# Reading a nanobody interface on a Lactococcus prophage protein

The target is a prophage protein from Lactococcus, or possibly one domain of it. Its site combines strands, loops and a short helical stretch, with basic side chains near exposed hydrophobic ones. The binder is a 124-residue nanobody. Every structure and binding effect here is a computer prediction, not a measurement.

Target sequence: MQAKYRGQLVEVWKISHRPIRETWVRHAFEQERLSWNEWNKNVLNFESISGDLALVGDFLIQKDGRRFHVVSRENVQRDLVFIDTEANYKIGN

Starting nanobody: QVQLVESGGGLVQAGDSLTLSCAASGRTDSTYYMGWFRQHPGKEREFVASIDWDDGSTYYADSVKGRFTISRDDVKNMVYLQMNSLKPEDTAVYYCAADDDGGSPLQVSAYDYWGQGTQVTVSS

The predicted pose of the binder on its target:
């Protein structure tokens, strides 16, 4: 799904063990840029610019097609503005 | 497949409390979110509250934060909206909704199944 983050268009995935629909997320797991923590299934391992913790229920975002950031579930309503997919069959519009 | 039936609406005074209930028959493990939306006269439906059925995360519109609480009962397949400190601007038809697709928990367009709605009227 897509949203605006600080006015910038980003791809969004709610971190979960549900089937992954987002192609960019599947790709990131295949490339080992994402992995589940072996000791805690609620922790997602990823390379963070700021060293943030990624948990099930948080939102993973991808800026500029390569970098990952995390928006916590507590901050998602403040920090993300989701794009209405019913009105926009083309992504981001 | 999922059938949603709201109850608990009515006429109340400003400052009162009210609990809405939603019975979700036919709900399966594929359900991602359940939520409450409302429609003011002449307006589009707006988000009120939602809950992730799996991890229990809750989301609220700014206008209701601190006053409304969404909860669920997994065994009974029930969703509740506890509404406290009701204001005249809370007057609307309240809808229960369910999402099987995993879109945004905050957006009307993400929800596939809808109840018939229940009227809440808050007089000053």
């Amino acid at each position: 799904m897509q949203a605006k983050y600080r006015g910038q268009l980003v791809e969004v995935w709610k971190i979960s063990h549900r089937p992954i629909r987002e192609t960019w997320v599947r790709h990131a797991f295949e490339q080992e840029r994402l992995s589940w923590n072996e000791w805690n299934k609620n922790v997602l391992n990823f390379e963070s610019i700021s060293g943030d913790l990624a948990l099930v229920g948080d939102f993973l975002i991808q800026k500029d097609g390569r970098r990952f950031h995390v928006v916590s579930r507590e901050n998602v309503q403040r920090d993300l503005v989701f794009i209405d997919t019913e009105a926009n069959y083309k992504i981001g519009n | 497949q999922v059938q949603l039936v709201e109850s608990g609406g009515g006429l109340v005074q400003a400052g009162d409390s009210l609990t809405l209930s939603c019975a979700a028959s036919g709900r399966t493990d594929s359900t991602y979110y359940m939520g409450w939306f409302r429609q003011h006269p002449g307006k589009e439906r707006e988000f009120v509250a939602s809950i992730d059925w799996d991890d229990g995360s809750t989301y609220y519109a700014d206008s209701v934060k601190g006053r409304f609480t969404i909860s669920r009962d997994d065994v009974k397949n029930m969703v509740y909206l506890q509404m406290n400190s009701l204001k005249p601007e809370d007057t609307a038809v309240y809808y229960c909704a369910a999402d099987d697709d995993g879109g945004s928990p905050l957006q009307v367009s993400a929800y596939d199944y809808w109840g018939q709605g229940t009227q809440v009227t808050v007089s000053s």

Numbering runs sequentially along each chain and follows no antibody scheme. At the start, the binder's CDR1 lies against target Arg18. In CDR2, Asp52 and Asp55 form salt bridges with target Lys14, and Asp52 also pairs with Arg18. Binder Tyr59 rests on target Phe59, Val76 and Gln77, while CDR3 covers target Phe82 and reaches Asp84. Each design is compared with the baseline, meaning the best design so far.

## CDR3 and the loop around target Phe82

Gly102Glu with Ser109Thr. Predicted outcome: gain of affinity. Binder Gly102 grazes target Met1 and Arg21, and the glutamate grazes only Arg21, although its charge suits this basic neighbourhood. Thr109 keeps the serine's hydrogen bond to target Asp84 and adds packing against it, plausibly through its extra methyl group. Either edit could be responsible, and both enter the baseline.

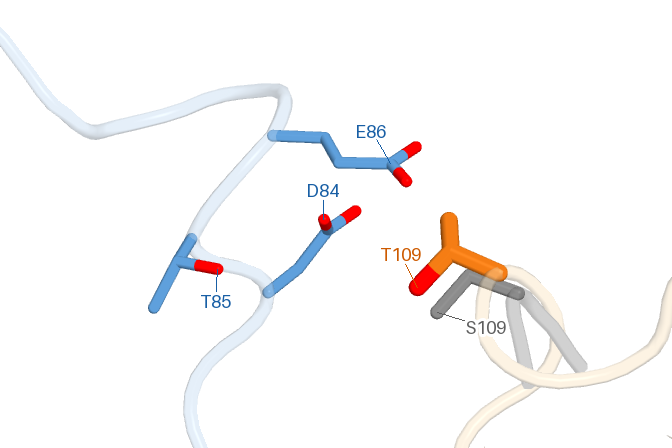
Ser109Thr beside target Asp84, Thr85 and Glu86, with the old side chain in gray, the new one in orange and target residues in blue. Throughout, dashed lines are the polar contacts of just the one model drawn; only those that persist from model to model count as bonds in the text.

Pro105Glu and Leu106Ser, applied together, yield a much looser predicted binder. In the baseline, Pro105 lightly touches target Phe59, and Leu106 packs against target Gln77 and Phe82. The variant has no reliable pose, so its contacts are unknown. Placing polar groups against an aromatic patch probably costs hydrophobic burial, and losing proline may also loosen the loop. Neither edit is kept.

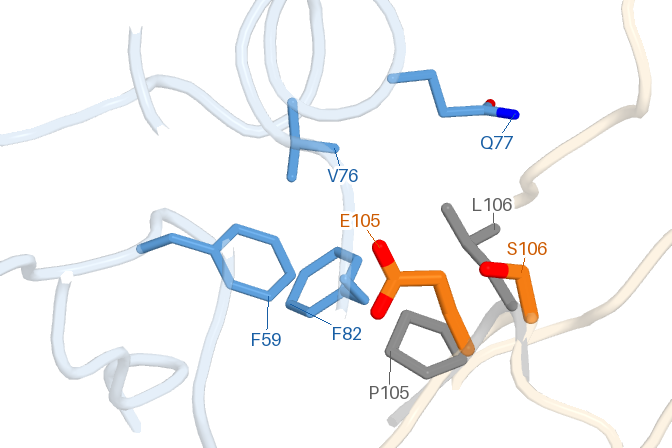
Leu106Ser and Pro105Glu, laid onto the baseline pose, near target Phe59, Val76, Gln77 and Phe82.

With Gln107Ser in place, the binder is predicted to far outperform the baseline. Gln107 packs on target Phe82, whereas serine only brushes it, so local contact does not explain the gain. The pose shifts, however. Binder Tyr33 gains a hydrogen bond to target Arg18, Asp55 packs on target Val56, and Tyr59 bonds to the backbone of target Gly57. In exchange, binder Tyr32 loses its backbone bond to Arg18, Asp54 its packing there, and Ser57 its bond to target Arg73. The shorter side chain may let the whole nanobody settle more favorably. Ser107 joins the baseline.

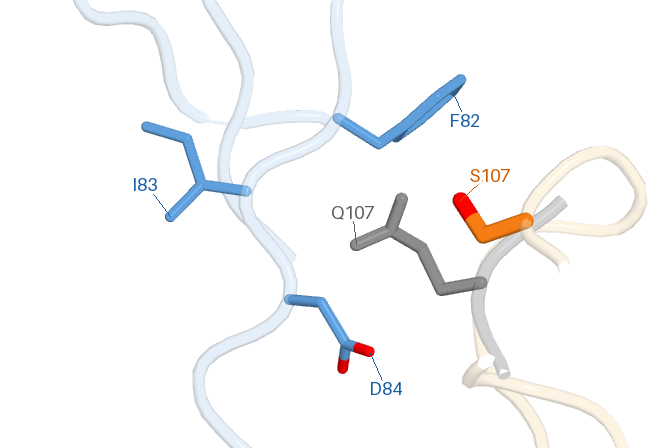
Gln107Ser beside target Phe82, Ile83 and Asp84.

Leu106His with Thr109His. Predicted outcome: a large loss of affinity. Leu106 now sits against target Val76 and Gln77, and Thr109 bonds to and packs on target Asp84. No dependable pose emerges with the histidines. Their rigid, polar rings may fit poorly where a leucine and a small hydroxyl side chain sit, but the two effects cannot be separated. The baseline stands.

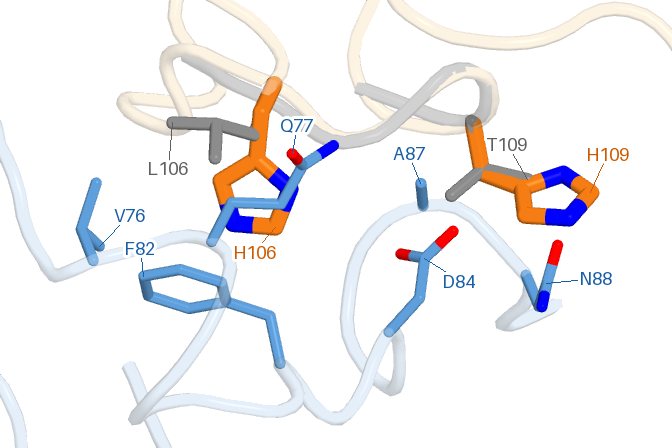
Thr109His and Leu106His, laid onto the baseline pose, near target Val76, Gln77, Phe82, Asp84, Ala87 and Asn88.

## The surface around target Lys14 and Phe59

Tyr59Phe and Gly103Asp together yield a binder expected to hold the target far more loosely. Binder Tyr59 bonds to the backbone of target Gly57 and packs on Gly57, Phe59 and Arg73. The phenylalanine, lacking a hydroxyl, lies against target Met1, Lys14, Phe59 and Phe82 in a different pose. Binder position 103 goes from grazing Met1 to packing and forming a salt bridge with target Arg18. An attractive new charge pair evidently need not improve the whole complex. Both edits are dropped.

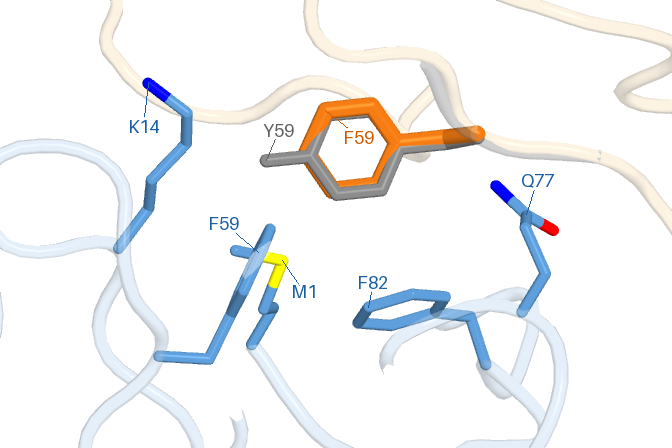
Tyr59Phe, with the old binder laid onto the new pose, near target Met1, Lys14, Phe59, Gln77 and Phe82.

With Asp52Trp in place, the binder falls far below the baseline in predicted affinity. Asp52 bridges target Lys14 and Arg18. Tryptophan cannot form these salt bridges and instead packs on target Met1, Lys14, Phe59 and Phe82, again in a different pose. This single edit suggests that hydrophobic bulk is a poor substitute for a compact acid between two positive charges. Asp52 stays.

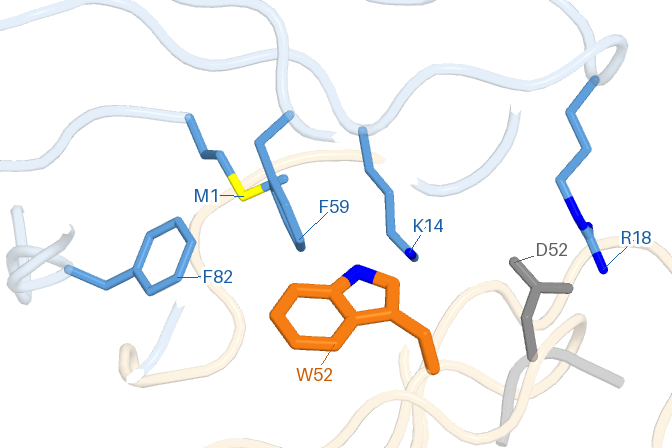
Asp52Trp among target Met1, Lys14, Arg18, Phe59 and Phe82.

Ser104Phe. Predicted outcome: a large loss of affinity. Ser104 packs on target Phe82, and the ring extends that contact to target Met1, Val12 and Phe59. Elsewhere, binder Tyr33 gains packing on target Lys14, Asp54 packs on Arg18, and Ser107 bonds to target Tyr89. But Arg18 loses both its hydrogen bond from binder Tyr33 and its salt bridge with Glu102. The added bulk may disturb this polar network by more than the packing repays. The serine is retained.

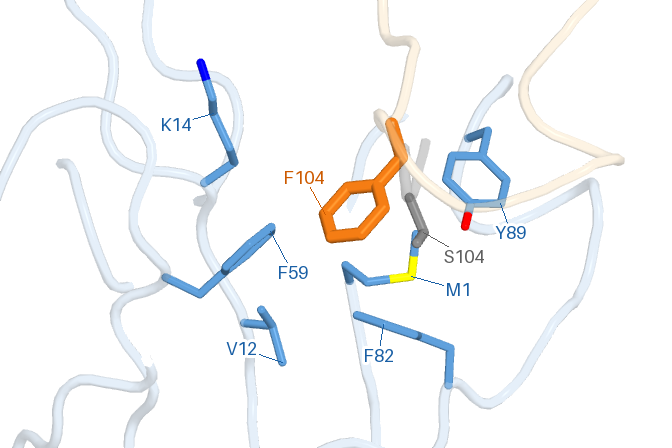
Ser104Phe among target Met1, Val12, Lys14, Phe59, Phe82 and Tyr89.

## CDR1 and its neighbours near target Arg18

Tyr32Phe and Tyr59Phe, applied to the baseline, yield a far looser binder in the prediction. Each removes a hydroxyl, and the complex can no longer be placed with confidence. Binder Tyr32 only packs on target Arg18, whereas Tyr59 has a hydrogen bond to target Gly57 to lose. That makes position 59 a natural suspect, though the pair cannot prove it. Neither edit is adopted.

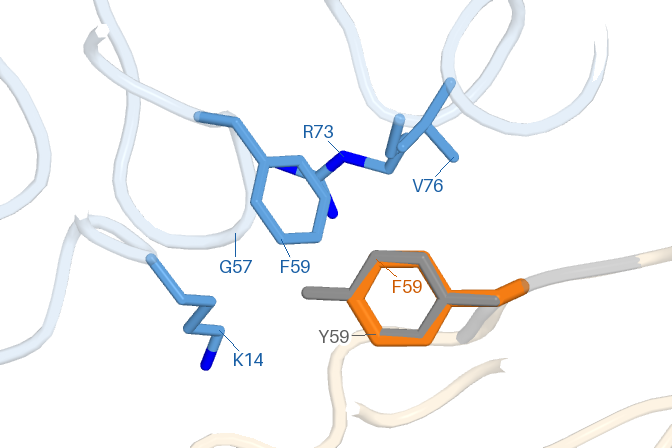
Tyr59Phe, laid onto the baseline pose, near target Lys14, Gly57, Phe59, Arg73 and Val76.

With Tyr32Phe and Gly103Ala in place, the binder is predicted to underperform the baseline by a wide margin, and its pose is uncertain. The baseline contacts, Tyr32 on target Arg18 and Gly103 just reaching target Met1, do not explain so large an effect. Glycine may permit a CDR3 backbone shape that other residues resist, but Tyr32Phe could also contribute. Both are discarded.

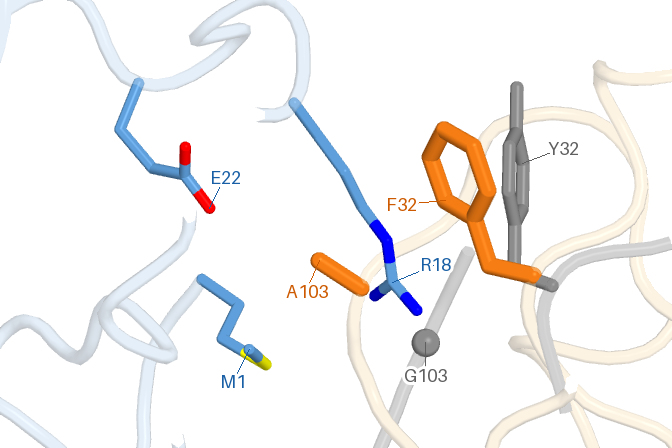
Tyr32Phe and Gly103Ala near target Met1, Arg18 and Glu22.

Tyr33Pro with Asp55Gln. Predicted outcome: a large loss of affinity. Tyr33 hydrogen-bonds to target Arg18, while Asp55 pairs with target Lys14 and packs on Val56. Proline constrains the backbone and glutamine removes a negative charge, so either could account for the lack of a credible pose. The baseline is unchanged.

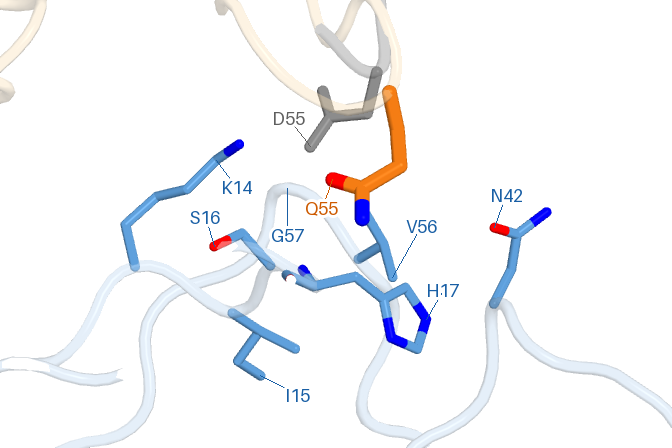
Asp55Gln, laid onto the baseline pose, near target Lys14, Ile15, Ser16, His17, Asn42, Val56 and Gly57.

## The aromatic patch and its polar borders

Pro105Phe and Thr109Asn yield a looser predicted binder. Pro105 packs on target Phe59, and phenylalanine adds Met1 and Phe82. Asn109, however, gives up the threonine's contacts with target Asp84 and only skims Glu86. As the pose shifts, binder Tyr32 and Asp54 regain contacts with target Arg18, and Tyr59 bonds to Lys14 instead of Gly57. The binder's Tyr33 bond to Arg18 and Asp55 packing on Val56 disappear. This partly reverses the rearrangement seen with Gln107Ser, which may explain the decline. Neither edit carries forward.

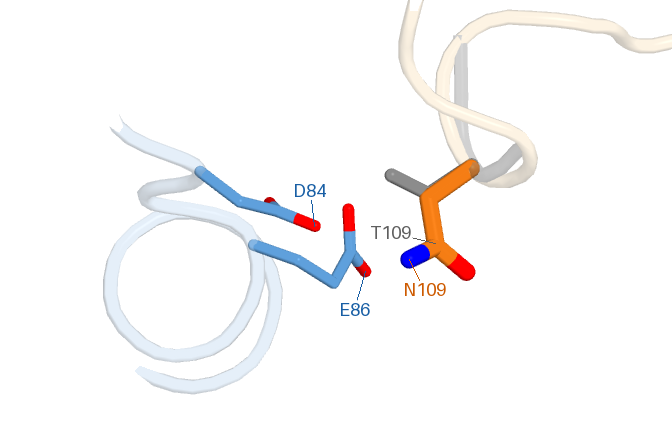
Thr109Asn, with the old binder laid onto the new pose, near target Asp84 and Glu86.

With Tyr59Arg in place, the binder is expected to trail the baseline badly, and no trustworthy pose is found. The edit removes the ring that packs on target Phe59 and Arg73, along with the hydroxyl that bonds to Gly57. It also brings positive charge near target Lys14 and Arg73. Here position 59 changes alone, which is direct evidence that it matters. Tyr59 stays.

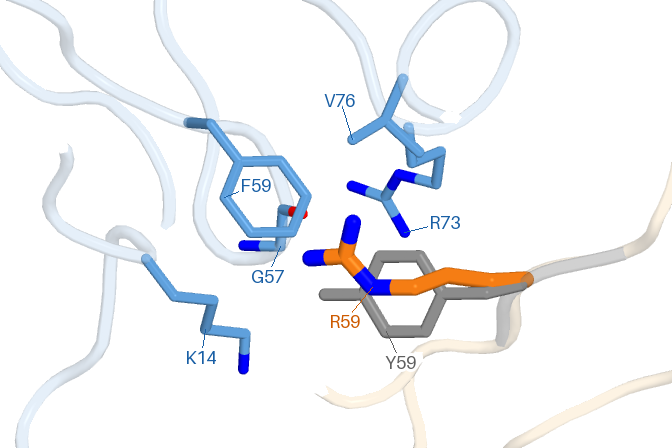
Tyr59Arg, laid onto the baseline pose, near target Lys14, Gly57, Phe59, Arg73 and Val76.

Tyr33Arg. Predicted outcome: a large loss of affinity. The tyrosine hydrogen-bonds to target Arg18, while the arginine variant has no well-defined pose. Repulsion from target Arg18 and Lys14 is a reasonable inference, and the ring may also help shape the binder's loops. The edit is rejected.

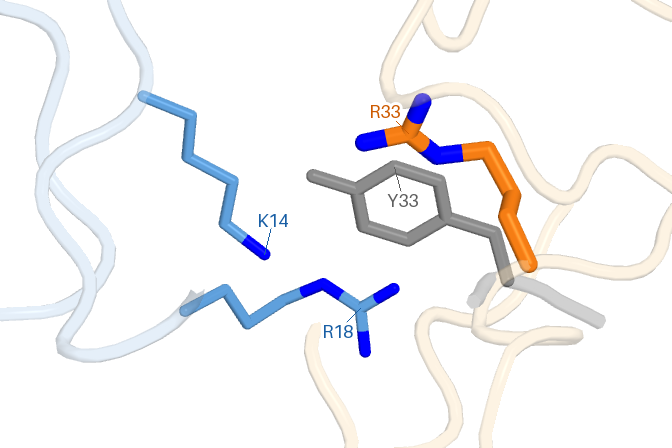
Tyr33Arg beside target Lys14 and Arg18.

Tyr59Asn and Ser104Arg, applied together, yield a much looser binder by prediction, without a convincing pose. Asparagine is probably too short to reproduce the tyrosine's packing on target Phe59 and bond to Gly57. Arginine puts a long, charged side chain where a small serine meets target Phe82. Either could be costly, and neither is kept.

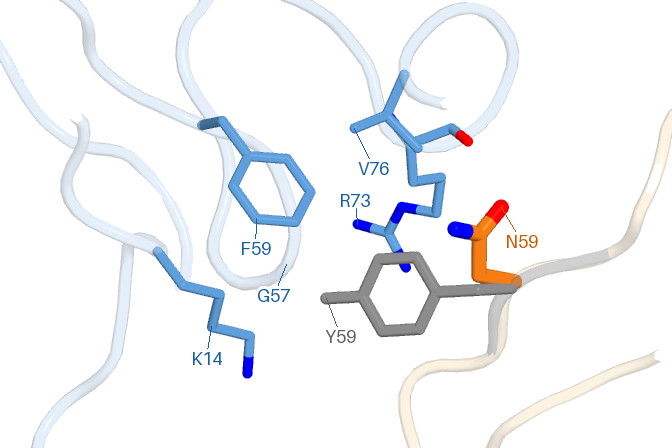
Tyr59Asn, laid onto the baseline pose, near target Lys14, Gly57, Phe59, Arg73 and Val76.

## The flanks at target Arg18, Val76 and Asp84

With Tyr32Ile and Leu106Ile in place, the binder is predicted to outperform the baseline. Ile32 packs on target Arg18 as the tyrosine does. Ile106 keeps the leucine's contacts with target Val76 and Gln77 and adds Phe82, so its different branching may fit this patch better, although neither edit is tested alone. Binder Tyr33 loses its hydrogen bond to Arg18, which suggests that this bond is dispensable, as is the hydroxyl at position 32. Both isoleucines enter the baseline.

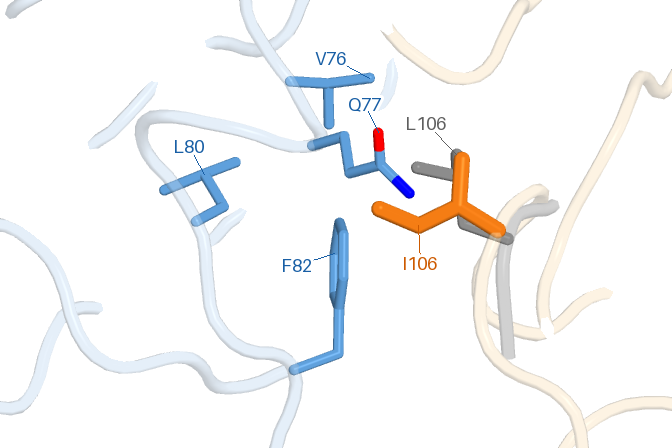
Leu106Ile among target Val76, Gln77, Leu80 and Phe82.

Trp53Leu with Thr109Ser. Predicted outcome: essentially no change in affinity. Neither side chain at binder position 53 makes a lasting target contact. Thr109 now only packs on target Asp84, and serine both packs and hydrogen-bonds there, without a net benefit for the pair. The baseline remains.

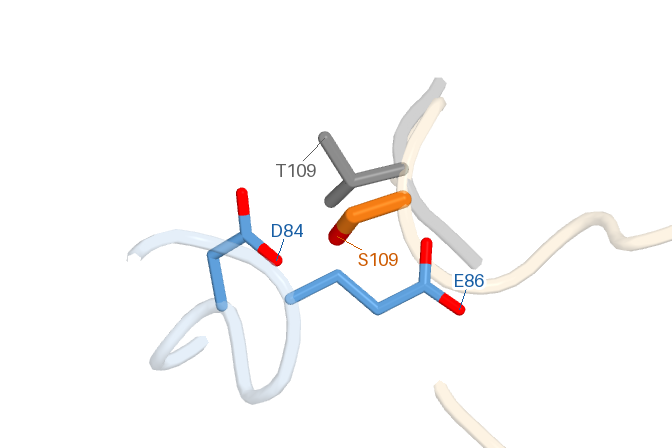
Thr109Ser beside target Asp84 and Glu86.

## The assembled interface

The best design overall carries Tyr32Ile, Gly102Glu, Leu106Ile, Gln107Ser and Ser109Thr. Its interface is modelled with confidence, and its predicted binding is far better than that of the starting nanobody.

Final nanobody: QVQLVESGGGLVQAGDSLTLSCAASGRTDSTIYMGWFRQHPGKEREFVASIDWDDGSTYYADSVKGRFTISRDDVKNMVYLQMNSLKPEDTAVYYCAADDDEGSPISVTAYDYWGQGTQVTVSS

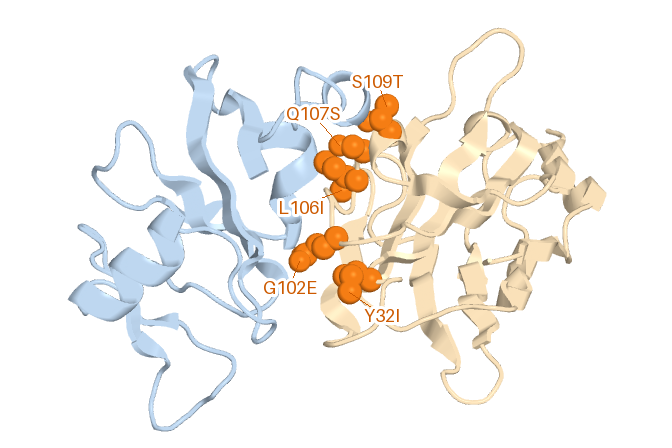
The whole final complex, with the target in pale blue, the binder in pale orange and side chains that differ from the start as orange spheres.

## What this target wants

The predictions favor acidic side chains facing the target's basic patch. Binder Asp52 bridges target Lys14 and Arg18, Asp55 pairs with Lys14, Asp54 and Glu102 with Arg18, and Asp101 with Arg21. Of these, only Asp52 is probed by a single edit. Binder Ile32 adds packing on Arg18.

They also favor tyrosine at binder position 59, with its ring on target Phe59 and Arg73 and its hydrogen bond to Gly57. Every design replacing it fares far worse. Nearby, binder framework residues Asp62 and Lys65 hold target Gln77 and Glu74.

In CDR3, the predictions prefer modest side chains: Ser104 on target Phe82, Pro105 on Phe59, and an aliphatic residue at 106 against Val76, Gln77 and Phe82. Serine is preferred to glutamine at binder position 107, and either threonine or serine at 109 suits target Asp84.

They disfavor arginine at binder positions 33 and 59, and bulky aromatics at 52 and 104, even when these add contacts. On the weaker evidence of paired edits, it is also best to avoid polar residues at 106 and to leave Gly103 and Pro105 in place.